Client: The target is a MORN repeat variant from Flavobacteriaceae: MKIVMSLGALLLTCMLSAQQPEPRMERVGEQVKATYYHDNGEIAQVGFYQDGKLHGEWKMYDNEGKKLAMGQYIEGVRTGKWFFWEADGLKEVDYEQNKISRVVKWNQGEAVVVNE

The starting binder is a nanobody: QVQLVESGGGPVEAGGSLRLSCAASGRTDSIKVMAWFRQAPGKEREFLSVLYWETGFTSIADSVKGRFTMSRDPAKITVYLQMNGLKPEDTAVYYCAASRYPIFIYDTSEDEYDDWGQGTQVTVSS

How does it sit?

Consultant: All the structures and binding effects here are computed predictions, with nothing measured. Numbering runs sequentially along each chain, without an antibody scheme.

The binder lays CDR2 and CDR3 across the target's strands and adjoining loops. In CDR2, Tyr52 hydrogen-bonds to target Gln45, Glu54 lies near target Asp62, and Phe57 rests against target Gln20, Tyr36, Tyr37 and Ala44. In CDR3, Tyr101, Pro102, Phe104 and Ile105 cover a largely hydrophobic surface that includes target Trp58, Met60, Trp82 and Phe84. Binder Asp107 and Glu112 form salt bridges with target Arg78.

Client: With that as the template, tell me plainly whether Y52R helps or harms predicted binding.

Consultant: It harms it badly. Binder Tyr52 lies against target Met60 while bonding to Gln45, and with arginine the design has no reliable placement. A flexible, charged side chain may be a poor substitute for a ring beside methionine.

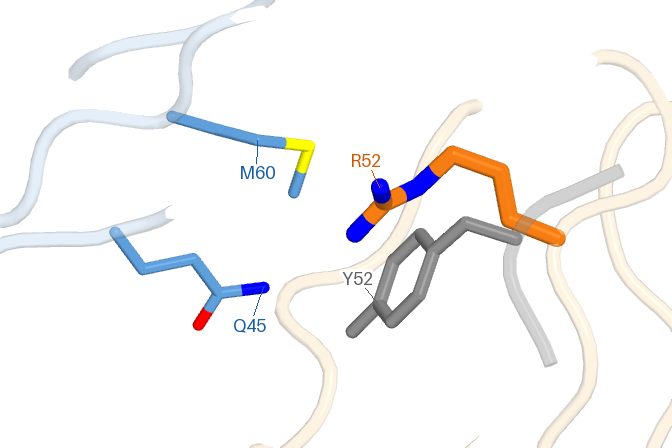
Y52R near target Gln45 and Met60, with the old side chain gray, the new one orange and target residues blue. Only one of the repeated predictions is pictured each time, with dashes for its possible hydrogen bonds; a bond that most other predictions lack is treated as absent in the text.

Client: What's the verdict on E54Y?

Consultant: Unfavourable, with much weaker predicted binding. Binder Glu54 sits close to the similarly charged target Asp62, so removing its charge might seem helpful. Yet the tyrosine design cannot be positioned with confidence, leaving no contacts to explain the loss.

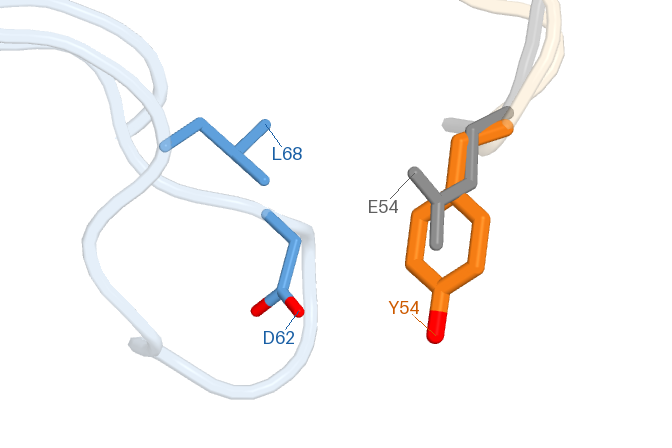
E54Y beside target Asp62 and Leu68.

Client: Would T55N with Y101W be a step backward?

Consultant: Yes, modelled binding worsens sharply. Binder Thr55 touches target His38, Asp62 and Asn63, while binder Tyr101 meets target Phe84, Lys91 and Ile100 and hydrogen-bonds to Glu116. The double mutant finds no dependable fit, and neither mutation can be blamed individually.

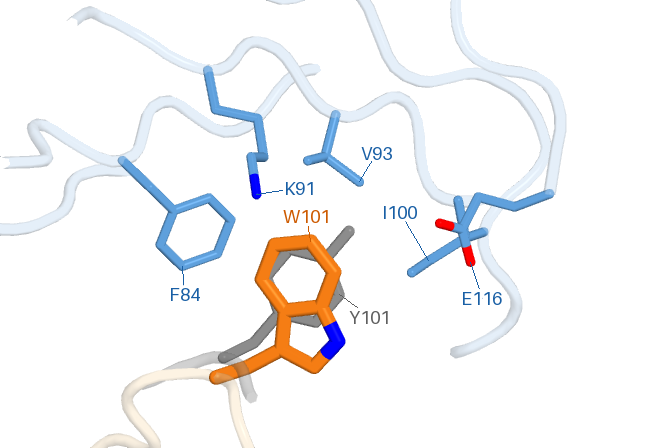
Y101W among target Phe84, Lys91, Val93, Ile100 and Glu116.

Client: Is E54R likely to strengthen binding?

Consultant: Yes, it is predicted to. Where the binder's glutamate faces a like charge, arginine makes a salt bridge with target Asp62 and also leans on Leu68. Turning repulsion into attraction probably explains the gain. This design becomes the template.

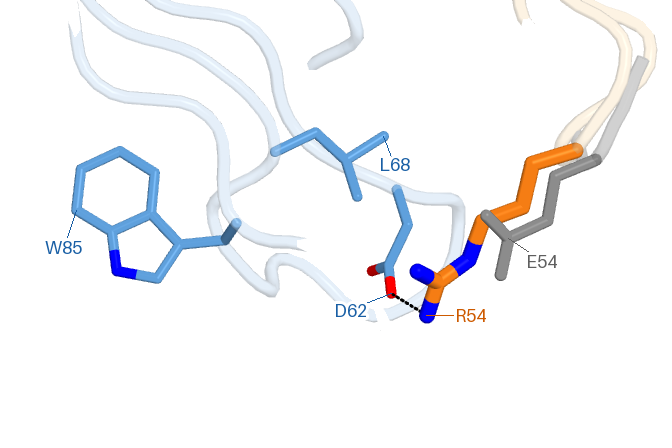
E54R with target Asp62, Leu68 and Trp85.

Client: Does P102Y render the binder less effective at binding the target?

Consultant: No, more effective in the prediction. Like the proline, tyrosine at this CDR3 position contacts target Met60, Ala69 and Phe84, with a backbone hydrogen bond to Arg78. It also reaches target Leu68, so it seems to cover the hydrophobic patch more fully. P102Y joins E54R in the template.

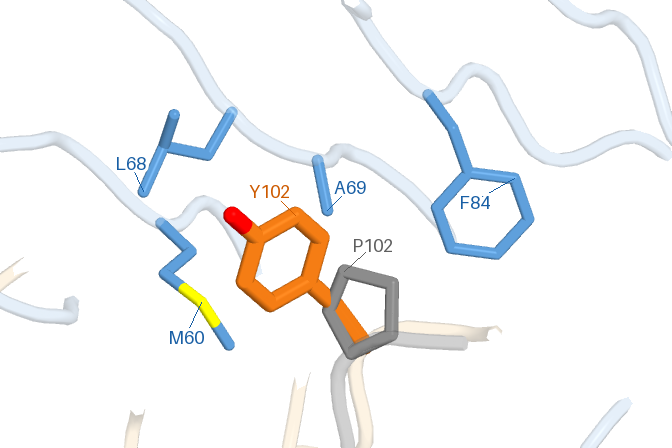
P102Y against target Met60, Leu68, Ala69 and Phe84.

Client: Is Y102V tolerated without loss of affinity?

Consultant: No, a great deal of predicted affinity is lost. Valine still touches target Met60 and Phe84 but gives up Leu68, Ala69 and the backbone bond to Arg78. CDR2 loses contacts too, and binder Arg54 trades its salt bridge for a hydrogen bond to the backbone of target Trp85. Hydrophobicity alone appears insufficient without the right reach and shape.

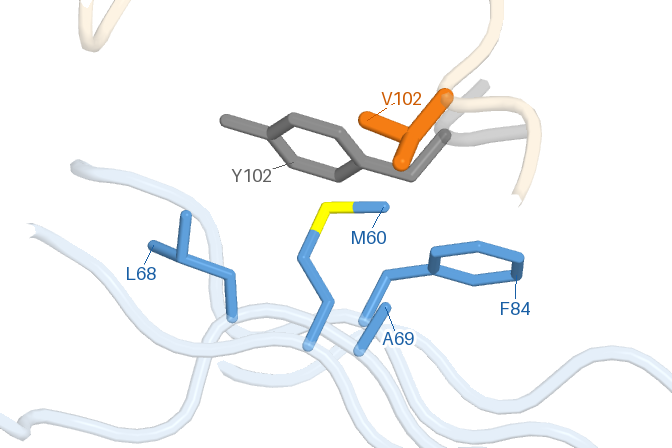
Y102V against target Met60, Leu68, Ala69 and Phe84.

Client: Plainly, does F104P help or harm?

Consultant: It greatly harms computed binding. Binder Phe104 nestles among target Gln45, Trp58, Lys59, Met60, Ala69, Tyr73 and Trp82, whereas proline meets only Leu54, Trp58 and Tyr73. The binder shifts, and its Phe57, Tyr101 and Ile105 all lose contacts. That suggests the phenyl ring anchors the wider interface.

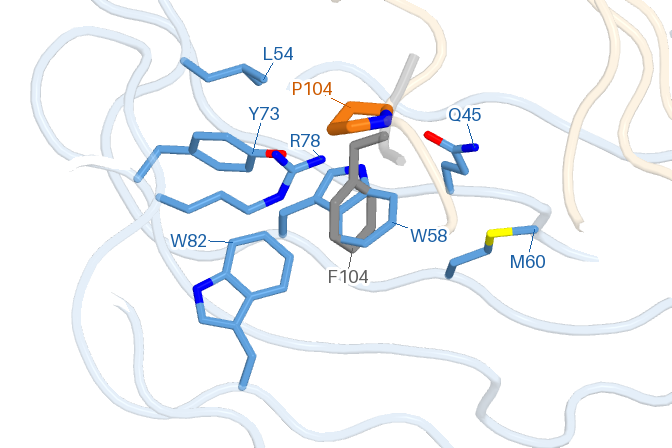
F104P amid target Gln45, Leu54, Trp58, Met60, Tyr73 and Trp82.

Client: And the verdict on F104E with Y106F?

Consultant: Unfavourable: expected binding is far weaker, and no convincing bound arrangement emerges. In the template, binder Tyr106 only grazes target Tyr36, Tyr49 and Leu54. Putting a charge into the hydrophobic site of binder Phe104 is therefore the likelier cause, though this design cannot separate the mutations.

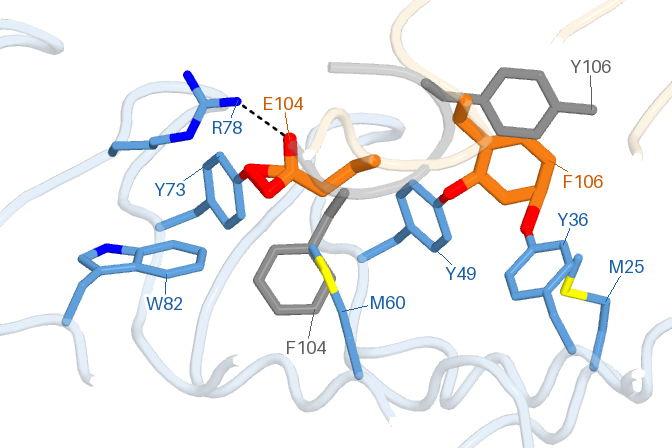
F104E and Y106F with target Tyr36, Tyr49, Met60, Tyr73 and Trp82.

Client: Would Y102P with I105P set the binder back?

Consultant: Yes, predicted binding worsens greatly. Restoring binder Pro102 gives up target Leu68. Binder Ile105 lies against target Tyr36, Gln45 and Trp58, with a backbone hydrogen bond to Gln45. Proline, which has no backbone NH, still touches Gln45 but loses that bond and the aromatic neighbours. Binder Asp107 also parts from target Tyr73. Both mutations may contribute.

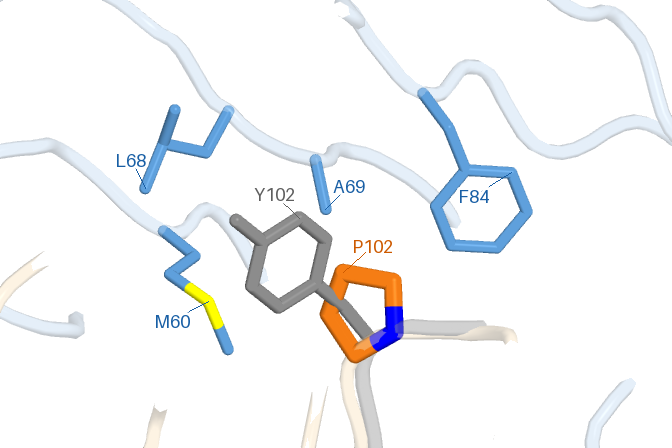
Y102P beside target Met60, Leu68, Ala69 and Phe84.

Client: Is D107F likely to strengthen binding?

Consultant: No, it is expected to weaken it severely. Asp107 in CDR3 hydrogen-bonds to target Tyr73 and pairs with Arg78. Phenylalanine touches target Leu54 and Tyr73 but makes neither polar interaction, and binder Tyr101, Ile105 and Glu112 lose packing. This spot apparently values the carboxylate above added hydrophobic surface.

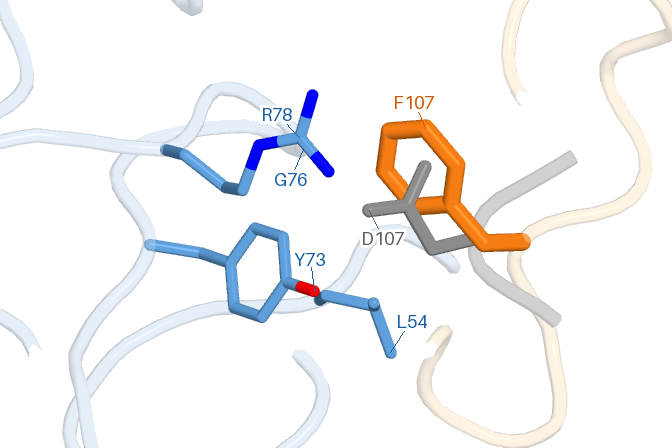
D107F near target Leu54, Tyr73, Gly76 and Arg78.

Client: Does F57T make the binder less effective?

Consultant: Yes, less effective as modelled. The CDR2 ring spans target Gln20, Tyr36, Tyr37, His38 and Ala44, while threonine offers just a hydrogen bond to His38. Binder Thr58 also loses its backbone bond to target Gln20. The new polar contact seems too little to replace such broad packing.

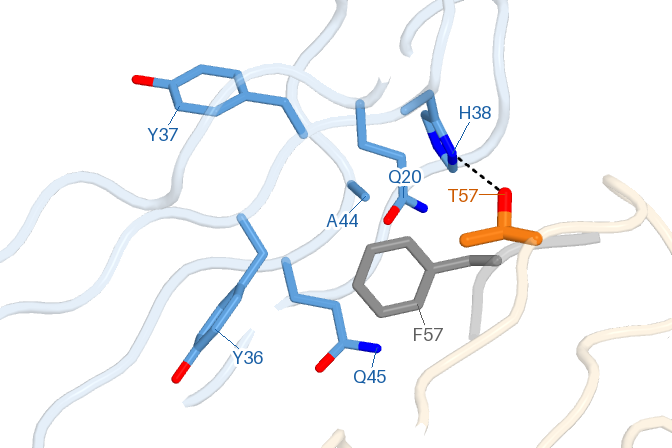
F57T with target Gln20, Tyr36, Tyr37, His38 and Ala44.

Client: Are R54M and F104I tolerated together without loss of affinity?

Consultant: No, computed affinity falls steeply, and how the design would sit is uncertain. Methionine cannot make binder Arg54's salt bridge to target Asp62, and isoleucine lacks the flat ring that binder Phe104 sets among the target's aromatics. Either loss could matter.

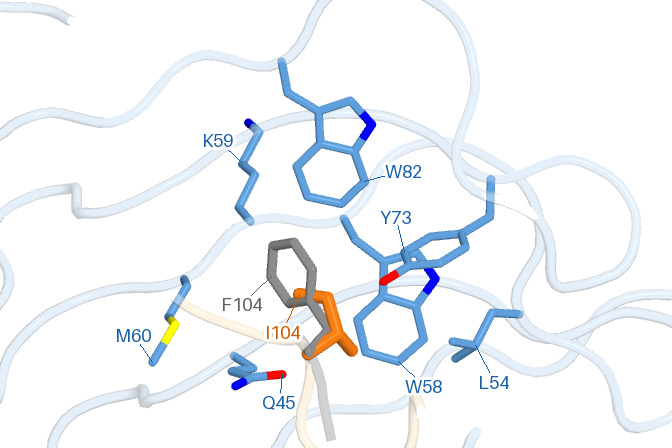
F104I amid target Gln45, Trp58, Lys59, Met60, Tyr73 and Trp82.

Client: Tell me plainly whether Y102G with I105A helps or harms.

Consultant: It harms predicted binding heavily. Glycine leaves the patch beneath binder Tyr102 almost uncovered. Binder Ala105 keeps target Tyr36 and the backbone bond to Gln45, but no longer packs against Gln45 or Trp58. Binder Arg54's salt bridge disappears too. Lost side-chain bulk is a plausible cause, with each mutation's share unknown.

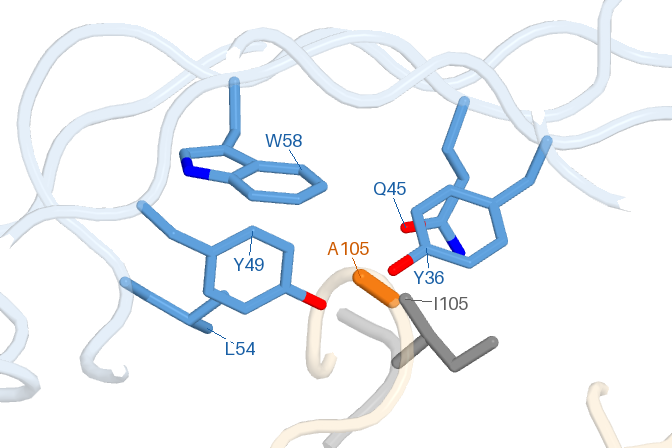
I105A near target Tyr36, Gln45, Tyr49, Leu54 and Trp58.

Client: What's the verdict on Y101L with E112G?

Consultant: Favourable: predicted binding improves. Both are in CDR3. Leucine keeps the tyrosine's contact with target Phe84 but drops Lys91 and Ile100, and glycine gives up the glutamate's salt bridge to target Arg78. Binder Asp111 gains contact with target Asn98, while binder Thr55 leaves target Asn63 and binder Tyr102 loses its backbone bond. Being mostly losses, these changes don't explain the improvement, and neither mutation can take the credit alone. Both enter the template.

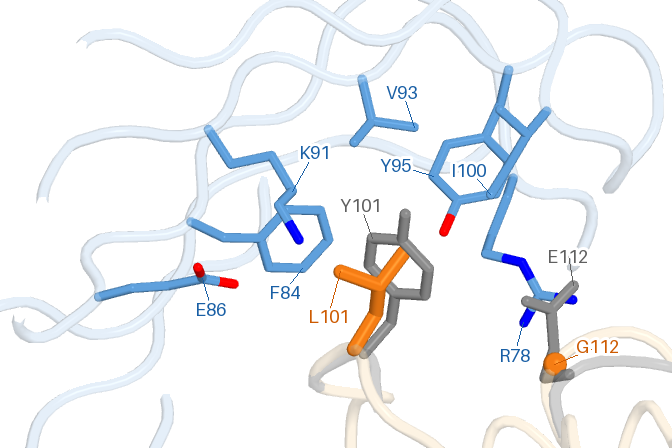
Y101L and E112G with target Arg78, Phe84, Lys91 and Ile100.

Client: Would Y106I be a step backward?

Consultant: Yes, modelled binding worsens. In this template, binder Tyr106 rests on target Tyr36, and isoleucine instead meets Tyr49, Leu54 and Trp58. Meanwhile binder Ile105 loses target Trp58, and binder Asp111 loses target Asn98 and a salt bridge to Lys99. The new packing may come at those residues' expense.

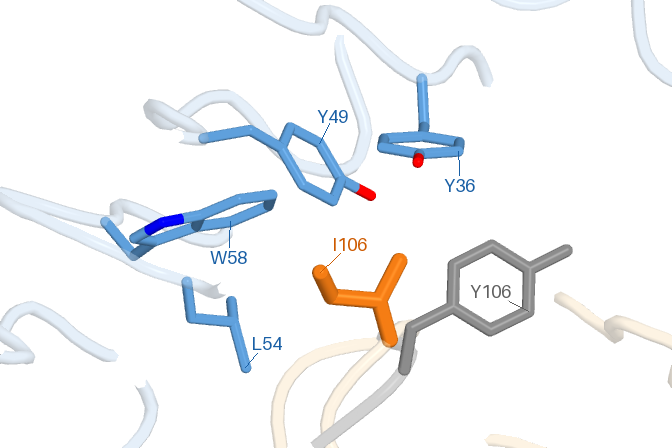
Y106I among target Tyr36, Tyr49, Leu54 and Trp58.

Client: Which design comes out best overall?

Consultant: The one carrying E54R, Y101L, P102Y and E112G. It is predicted to bind far better than the start, with a confidently modelled interface. Its sequence is: QVQLVESGGGPVEAGGSLRLSCAASGRTDSIKVMAWFRQAPGKEREFLSVLYWRTGFTSIADSVKGRFTMSRDPAKITVYLQMNGLKPEDTAVYYCAASRLYIFIYDTSEDGYDDWGQGTQVTVSS

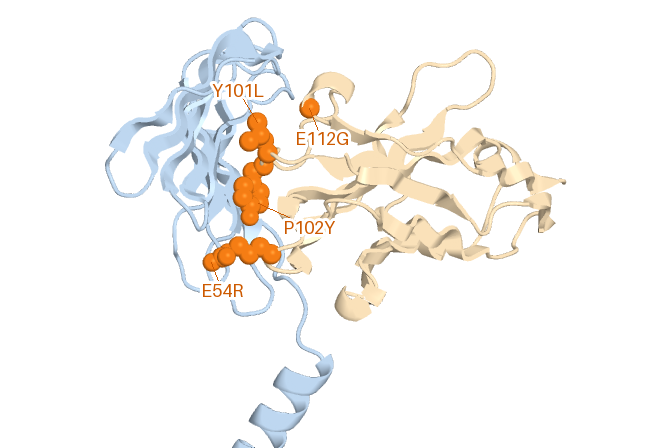
The whole final complex, with the target pale blue, the binder pale orange and side chains that differ from the start as orange spheres.

Client: So what does this target want from a binder?

Consultant: The predictions favour broad aromatic packing on its strands. Binder Phe104 appears to be the anchor, among target Trp58, Met60, Tyr73 and Trp82. Binder Tyr102 extends the cover to target Leu68, and binder Phe57 spreads over the area around target Tyr36. They also favour keeping binder Tyr52 and probably Ile105, which combine hydrophobic contact with hydrogen bonds to target Gln45.

Around that core they favour complementary charges: arginine at binder position 54 facing target Asp62, and aspartate at 107 facing target Arg78 and Tyr73. Not every salt bridge is needed, since glycine at binder position 112 does well when paired with leucine at 101.

They argue against shrinking the binder's rings at 57, 102 or 104, and against arginine at 52, tyrosine at 54, isoleucine at 106 or phenylalanine at 107. New contacts seem to pay best when the surrounding ones survive.